# Side-chain swaps in a minibinder against holo-[acyl-carrier-protein] synthase

The target is holo-[acyl-carrier-protein] synthase.

Target sequence: MNIFDIGVDIIEIDRIRKAVDKNNRFLEKIFTDREIEYFNSKNFKAESIAGNFAAKEAISKSIGTGIRVFNFKDIEVLRDEMGKPIVKTYNNLAKMCIDYNVLEIKVSISHSKDYAIANAITIIKD

Starting binder sequence: SKDEIIDKLIEELKERLKPYASPKIIELVAKNVKKDLKTKVPEDPKILKETYEATVESLKSLFSQR

Predicted starting complex, target first:
Amino acid sequence: MNIFDIGVDIIEIDRIRKAVDKNNRFLEKIFTDREIEYFNSKNFKAESIAGNFAAKEAISKSIGTGIRVFNFKDIEVLRDEMGKPIVKTYNNLAKMCIDYNVLEIKVSISHSKDYAIANAITIIKD
Amino acid sequence: SKDEIIDKLIEELKERLKPYASPKIIELVAKNVKKDLKTKVPEDPKILKETYEATVESLKSLFSQR
Repeated sequence: MNIFDIGVDIIEIDRIRKAVDKNNRFLEKIFTDREIEYFNSKNFKAESIAGNFAAKEAISKSIGTGIRVFNFKDIEVLRDEMGKPIVKTYNNLAKMCIDYNVLEIKVSISHSKDYAIANAITIIKD
Repeated sequence: SKDEIIDKLIEELKERLKPYASPKIIELVAKNVKKDLKTKVPEDPKILKETYEATVESLKSLFSQR
């Protein structure tokens, strides 16, 4: 297993709650339609939204940029039937993953009372 | 102080991750976690500890997905 890089992100859940409350367009700007459907299934709980936000940040770091050169929507974080996070990439980010020989991006999401935490690893072939 | 609390937590993190990852990977993770705890979490020992524990659980889960 060849780990290219690891990303970590910690975010205050209340910051996300406030962003959603203040801006009707926040979710549509940051998340794909499928991610919003997932949040809907969780009754738009702030910790679920914050978890996916932290996951996008951690994934972007694990690709080794450290700088946001992609749209947030180019990273999509969904759940499989067992609740495991599944990462999909689109557009220029997907192209970069092919160019870097990315085999897989794995992410894990957890919460404390006030914080969402995500950790991501980008695994390359060879 | 905040830095002293974080330093203790990071040393504990490295020990707790030994069953899950190589020393090289553990050092990389520890550097990233230390940075985020220092810059994003307030100087409150309870909040630091709770956030640290959630981070450890996320890391264990991440390395165990295989």

Every structure described here, and every gain, loss or lack of change in binding, is computed rather than measured.

## Alanine in place of Leu62

The binder bearing alanine in place of Leu62 is predicted to stick to the target less well than the starting design. From the binder's third helix, leucine lies across the target's strands, touching Lys106, Val107, Ser108, Asn119, Ala120 and Ile121. Alanine reaches only Ile121. The binder's Phe63 now also meets that isoleucine, but apparently cannot make up for the lost packing. Leu62 stays.

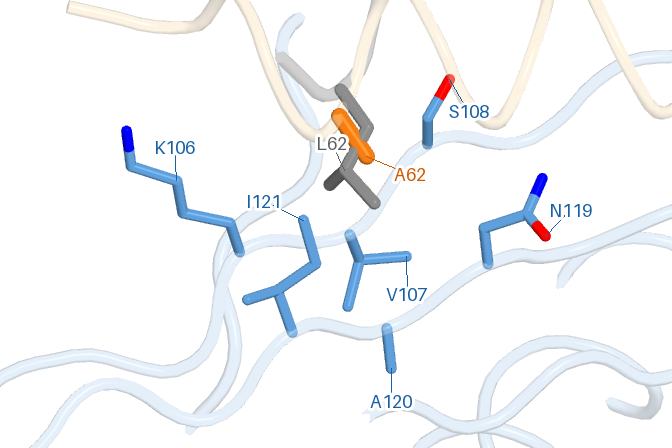
Alanine (orange) in place of the binder's Leu62 (gray), with target residues Lys106 to Ser108 and Asn119 to Ile121 in blue. Throughout, dashed lines are the polar contacts of just the one model drawn; a bond that most other predictions lack is treated as absent in the text.

## Histidine in place of Ser58

Change: histidine in place of Ser58. Predicted effect on the binder's hold on the target: much looser. This third-helix serine hydrogen-bonds with the target's Ser108, including its backbone, and with Asn119. The variant cannot be placed reliably on the target, so its contacts are unknown. A bulky ring probably does not fit where a small hydroxyl lets the helix approach closely. Ser58 is kept.

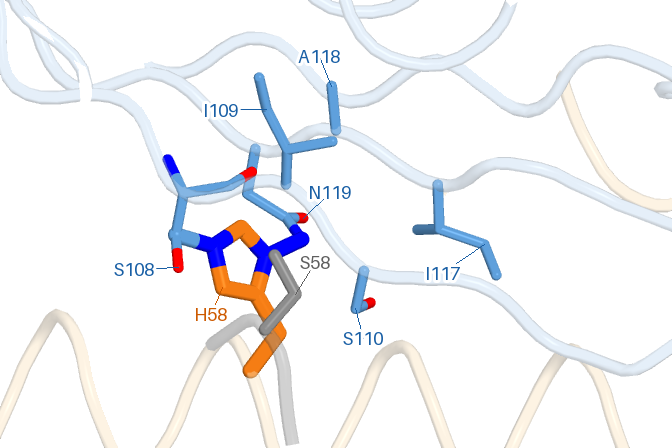
Histidine in place of the binder's Ser58, with target residues Ser108 to Ser110 and Ile117 to Asn119.

## Threonine in place of Ala54

The thing to know about threonine in place of Ala54 is that it leaves the predicted strength of binding about the same. Alanine, in the binder's third helix, rests against the target's Ser112 and hydrogen-bonds through its backbone to Ser110. Threonine instead packs against target residues Ser110, His111 and Ile117, while the binder's Glu50 takes over the contact with Ser112. The exchange seems even, and the starting design remains the best so far.

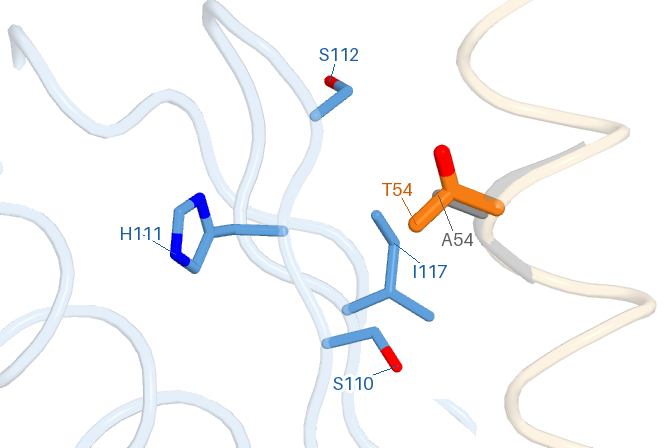
Threonine in place of the binder's Ala54, with the target's Ser110, His111, Ser112 and Ile117.

## Methionine in place of Val29, lysine in place of Asn32

The variant with methionine in place of Val29 and lysine in place of Asn32 is expected to gain affinity for the target. Both positions lie in the binder's second helix. Methionine touches the target's Ile6, as valine does. Lysine keeps asparagine's contact with the target's Val8, and also packs against Ile6 and hydrogen-bonds to its backbone. A long side chain with a polar tip plausibly suits this strand, although the two swaps cannot be judged separately. Both are carried forward.

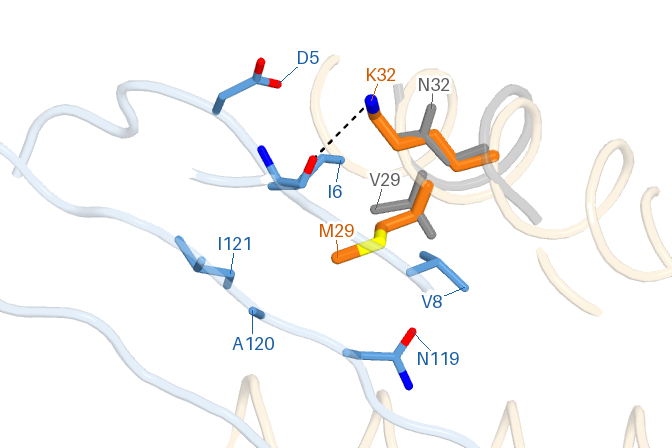
Methionine and lysine in place of the binder's Val29 and Asn32, with target residues including Asp5, Ile6 and Val8.

## Asparagine in place of Lys32, threonine in place of Val33

With asparagine in place of Lys32 and threonine in place of Val33, the target is predicted to be engaged less well than by the best design so far. Returning to asparagine removes this position's packing and hydrogen bond with the target's Ile6, leaving only Val8. Next along the helix, valine sits against that same Val8, whereas the more polar threonine only grazes it. Either loss could matter, and neither swap is kept.

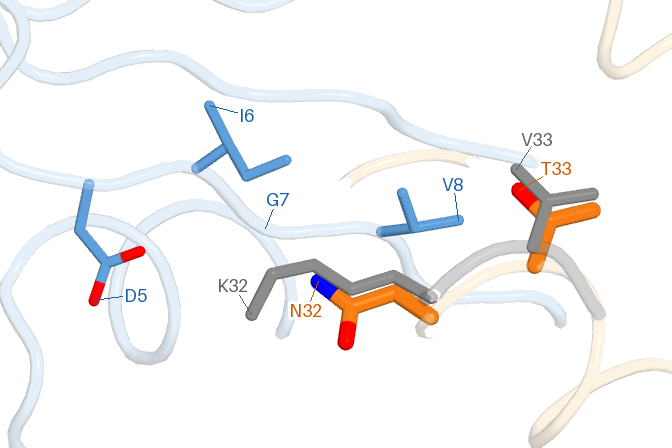
Asparagine and threonine in place of the binder's Lys32 and Val33, with target residues Asp5 to Val8.

## Serine in place of Thr55, asparagine in place of Arg66

The binder bearing serine in place of Thr55 and asparagine in place of Arg66 is predicted to stick about as well as the best design so far. In the third helix, threonine packs against the target's Ile117. Serine, a methyl group smaller, only brushes the target's Ile10, Ser110, Ile117 and Asn119, but the binder's Ala54 gains contact with Ile117. At the chain's end, arginine lies near the target's similarly charged Lys106, while neutral asparagine skims the target's Lys84. Reduced repulsion may offset reduced packing. Neither swap is adopted.

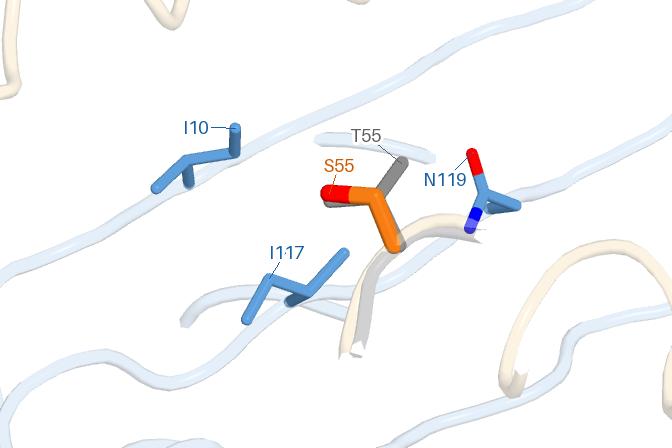
Serine in place of the binder's Thr55, with the target's Ile10, Ile117 and Asn119.

## Glutamate in place of Asp36

Change: glutamate in place of Asp36. Computed effect on the binder's hold: tighter. Aspartate, in the second helix, touches the target's Ile10 and hydrogen-bonds to its backbone, close to the negative charge of Asp9. Glutamate retains all of this, adds packing against the target's Val8 and Asp9, and forms a salt bridge with its Lys61.

Elsewhere, the binder's Lys32 gains a salt bridge with the target's Asp5, and the binder's Lys40 meets the target's Ile10. The extra methylene probably supplies the reach to find an opposite charge, even though the like charge remains nearby. Glu36 is carried forward.

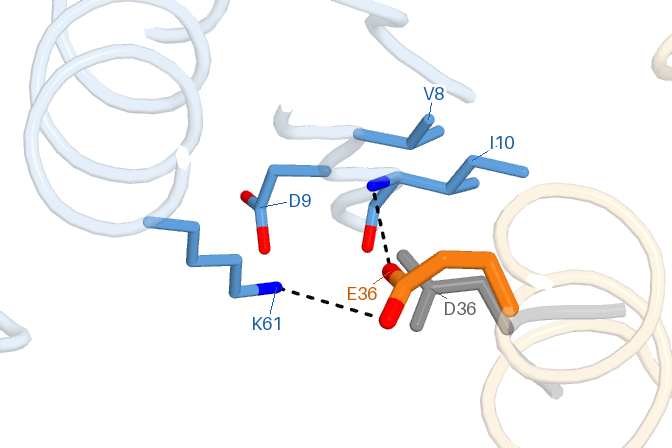
Glutamate in place of the binder's Asp36, with the target's Val8, Asp9, Ile10 and Lys61.

## Isoleucine in place of Lys32, arginine in place of Gln65

The thing to know about isoleucine in place of Lys32 and arginine in place of Gln65 is that together they weaken the predicted interaction. Isoleucine preserves packing against the target's Ile6 and Val8, but cannot form lysine's salt bridge to Asp5 or its hydrogen bond to the Ile6 backbone. In the binder's tail, glutamine touches the target's Lys84 and Lys106 and hydrogen-bonds with Lys106 and Val107. Arginine finds no lasting partner, perhaps repelled by those lysines.

The binder's Leu62 gains a backbone hydrogen bond to the target's Lys106, while the binder's Val33 loses contact with the target's Val8. Both swaps sacrifice polar contacts, so either may be responsible, and both are dropped.

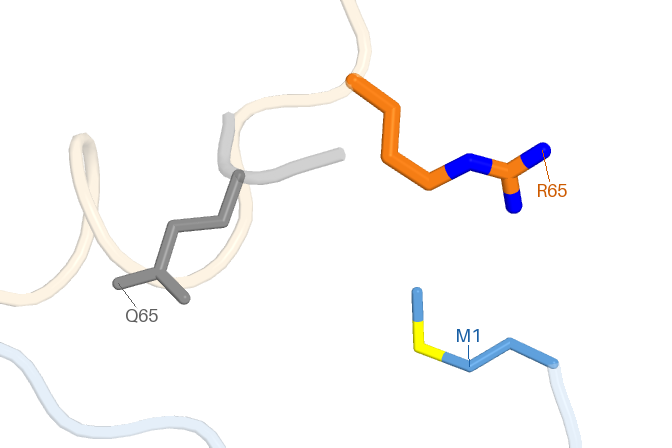
Arginine in place of the binder's Gln65, with the earlier binder laid onto the new pose and the target's Met1 drawn.

## Valine in place of Leu28

The variant with valine in place of Leu28 is expected to keep roughly the affinity of the best design so far. From the second helix, either side chain reaches the target's Ile6, suggesting that a shorter hydrophobic group suffices here. Leu28 is retained.

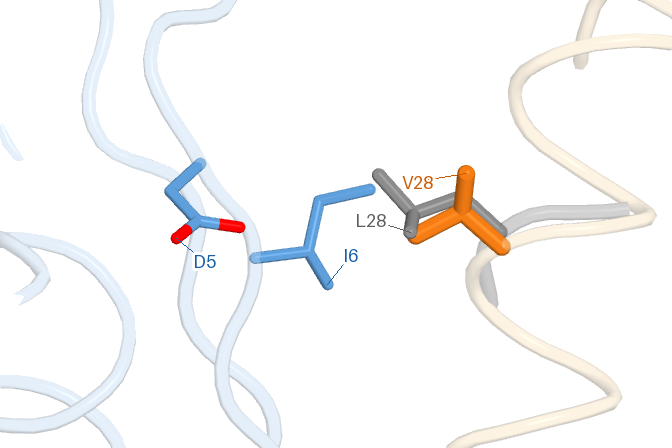
Valine in place of the binder's Leu28, with the target's Asp5 and Ile6.

## Asparagine in place of Thr55, serine in place of Leu59

With asparagine in place of Thr55 and serine in place of Leu59, the target is predicted to be engaged far less well. Asparagine maintains threonine's contact with the target's Ile117. Leucine, a turn further along the third helix, rests on the target's Asn119, whereas serine scarcely reaches Asn119 or Ser108.

Distant contacts shift too. The target's Ile3 exchanges the binder's Ile25 for Tyr20 and Met29, and the target's Ile6 packs against the binder's Leu13 instead of Leu28 and Lys32. A more polar helix face may seat the whole binder differently, though neither swap can be singled out. Both are discarded.

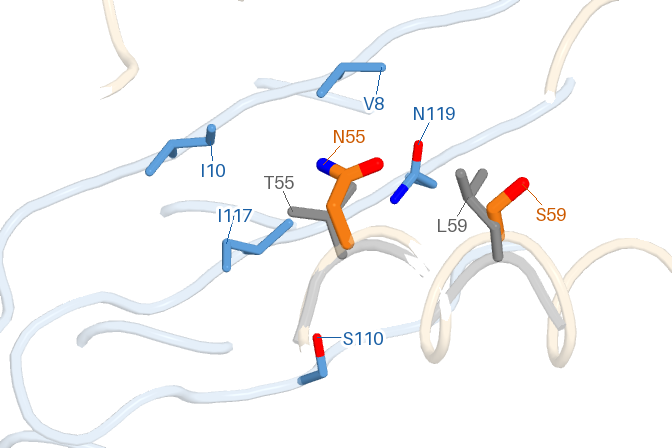
Asparagine and serine in place of the binder's Thr55 and Leu59, with target residues including Ser110, Ile117 and Asn119.

## Proline in place of Glu36, lysine in place of Phe63

The binder bearing proline in place of Glu36 and lysine in place of Phe63 is predicted to stick far less well than the best design so far. Proline still touches the target's Val8 and Ile10, but loses glutamate's salt bridge to Lys61 and hydrogen bond to the Ile10 backbone. It may also distort the second helix. In the third helix, lysine gives up phenylalanine's packing against the target's Ile121 and finds no stable substitute.

Hydrogen bonds from the binder's Lys32, Lys40 and Thr51 to the target also disappear, suggesting that the pair disturbs much of the interface. Neither swap is kept.

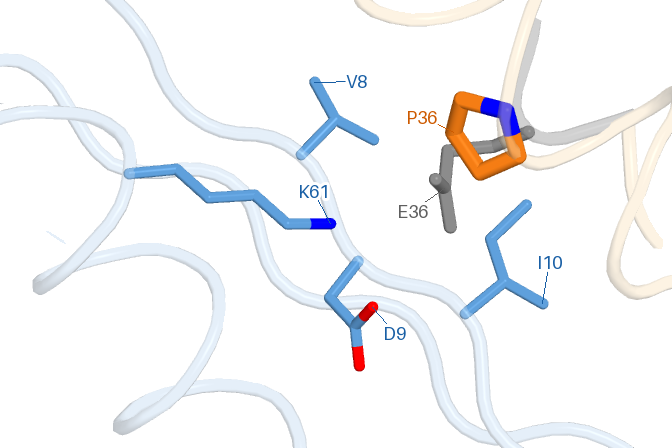
Proline in place of the binder's Glu36, with the target's Val8, Asp9, Ile10 and Lys61.

## Alanine in place of Leu59, leucine in place of Phe63

Change: alanine in place of Leu59 and leucine in place of Phe63. Predicted effect on the binder's hold: tighter. At position 59, packing against the target's Asn119 dwindles to a light touch on Asn119 and Ser108. Position 63 leaves the target's Ile121 and has no persistent contact.

The target's Asn119 gains packing from the binder's Met29 and a backbone hydrogen bond from the binder's Thr55. Meanwhile, the binder's Lys32 loses its hydrogen bond to the target's Ile6, and the binder's Leu62 leaves the target's Ser108. These contacts do not clearly explain the gain, though smaller nonpolar side chains may let the helices settle more comfortably. Both swaps are carried forward.

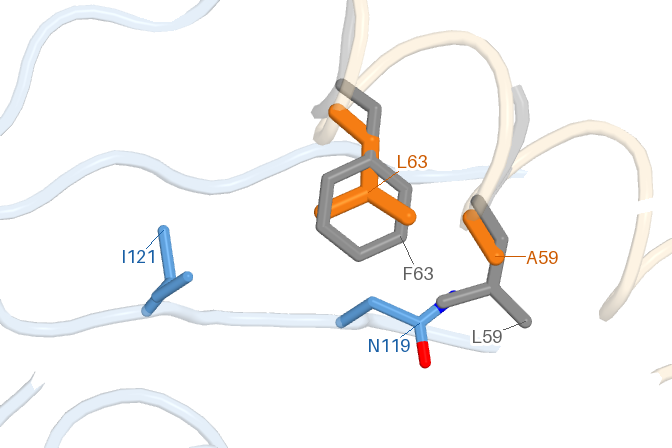
Alanine and leucine in place of the binder's Leu59 and Phe63, with the target's Asn119 and Ile121.

## Asparagine in place of Lys40, glutamine in place of Leu62

The thing to know about asparagine in place of Lys40 and glutamine in place of Leu62 is that the pair weakens the modelled interaction. In the second helix, asparagine escapes lysine's proximity to the target's Lys61 and hydrogen-bonds to the backbone of the target's Ile10, but forfeits a salt bridge with Asp9. Glutamine hydrogen-bonds to the backbones of the target's Lys106 and Asn119, yet lacks leucine's packing against Asn119 and Ala120. The binder's Val41 and Thr55 also lose contacts. The new hydrogen bonds apparently do not repay these losses, so Lys40 and Leu62 stay.

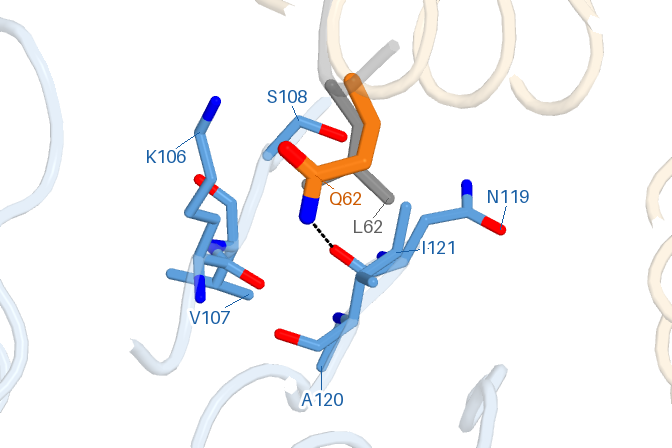
Glutamine in place of the binder's Leu62, with target residues Lys106 to Ser108 and Asn119 to Ile121.

## Isoleucine in place of Met29

The variant with isoleucine in place of Met29 is expected to keep about the same affinity. Methionine touches the target's Ile6 and Asn119, while the shorter isoleucine reaches only Ile6. The binder's Lys32 regains its hydrogen bond to the target's Ile6 as the binder's Thr55 loses its bond to the target's Asn119. These changes may cancel, and Met29 remains.

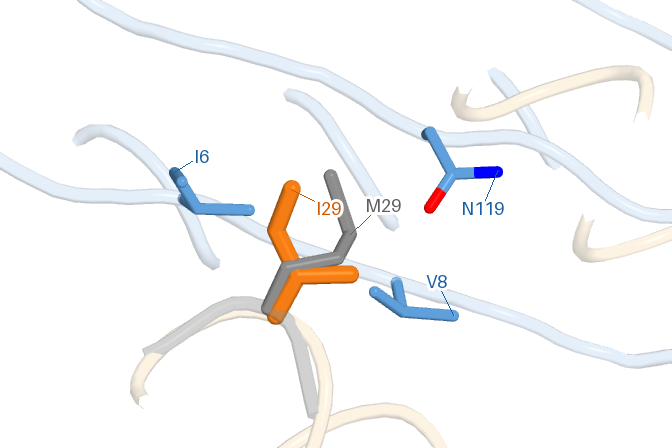
Isoleucine in place of the binder's Met29, with the target's Ile6, Val8 and Asn119.

## Phenylalanine in place of Leu62

With phenylalanine in place of Leu62, the target is predicted to be engaged less well than by the best design so far. The ring touches every target residue that leucine does, plus Ser108. However, the binder's Ser58 loses its hydrogen bond to the backbone of that serine, and the binder's Thr55 loses its bond to the target's Asn119. The extra bulk may prop the helix away from the strands. Leu62 is kept.

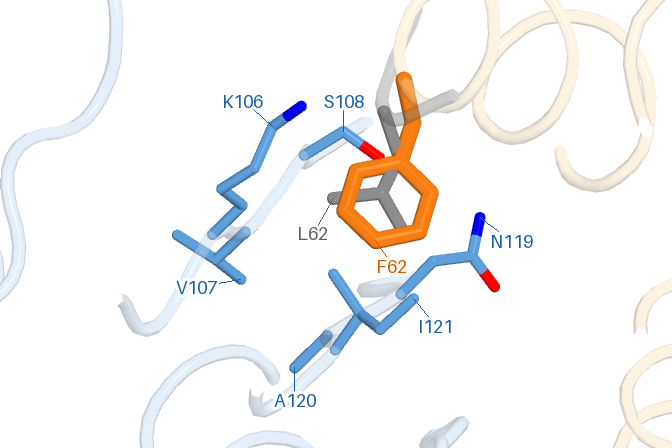
Phenylalanine in place of the binder's Leu62, with target residues Lys106 to Ser108 and Asn119 to Ile121.

## Methionine in place of Leu28

The binder bearing methionine in place of Leu28 is predicted to stick about as well as the best design so far. Methionine preserves leucine's contact with the target's Ile6 and extends to Asp5, where a nonpolar group probably gains little from a charged neighbour. The swap is not adopted.

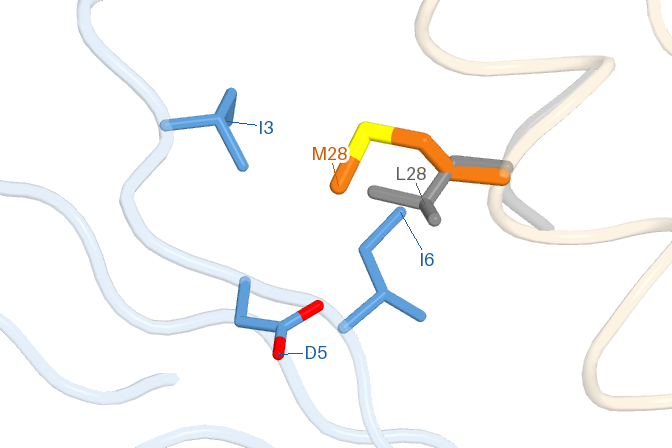
Methionine in place of the binder's Leu28, with the target's Ile3, Asp5 and Ile6.

## The resulting design

The best design overall carries Met29, Lys32, Glu36, Ala59 and Leu63, and is predicted to bind far better than the starting design, with a confidently modelled interface.

Final binder sequence: SKDEIIDKLIEELKERLKPYASPKIIELMAKKVKKELKTKVPEDPKILKETYEATVESAKSLLSQR

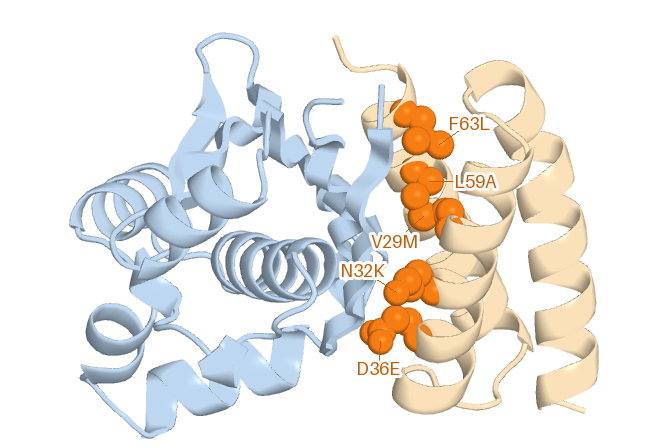
The whole final complex, with the target in pale blue, the binder in pale orange and the side chains that differ from the start as orange spheres.

## What this target wants from a binder

Along the binder's second helix, the predictions favor hydrophobic side chains at positions 25, 28, 29, 33 and 37, covering the target's Ile3, Ile6, Val8 and Ile10. Positions 28 and 29 tolerate some variety in shape. Long charged side chains complete this face: the binder's Lys32, Glu36 and Lys40 pair with the target's Asp5, Lys61 and Asp9, respectively. Of these, only glutamate is supported by a swap made alone.

Along the third helix, the predictions favor a small hydrogen-bonding serine at 58, facing the target's Ser108 and Asn119, and leucine at 62, where alanine seems too small and phenylalanine too large. Alanine at 59 and leucine at 63 are favored as a pair, and the binder's Gln65 adds contact with the target's Lys106.

The predictions argue strongly against histidine at 58. With less certainty, because the swaps come in pairs, they also disfavor proline at 36, added polarity at 33, 55, 59, 62 or 63, arginine at 65, and removal of the lysines at 32 and 40.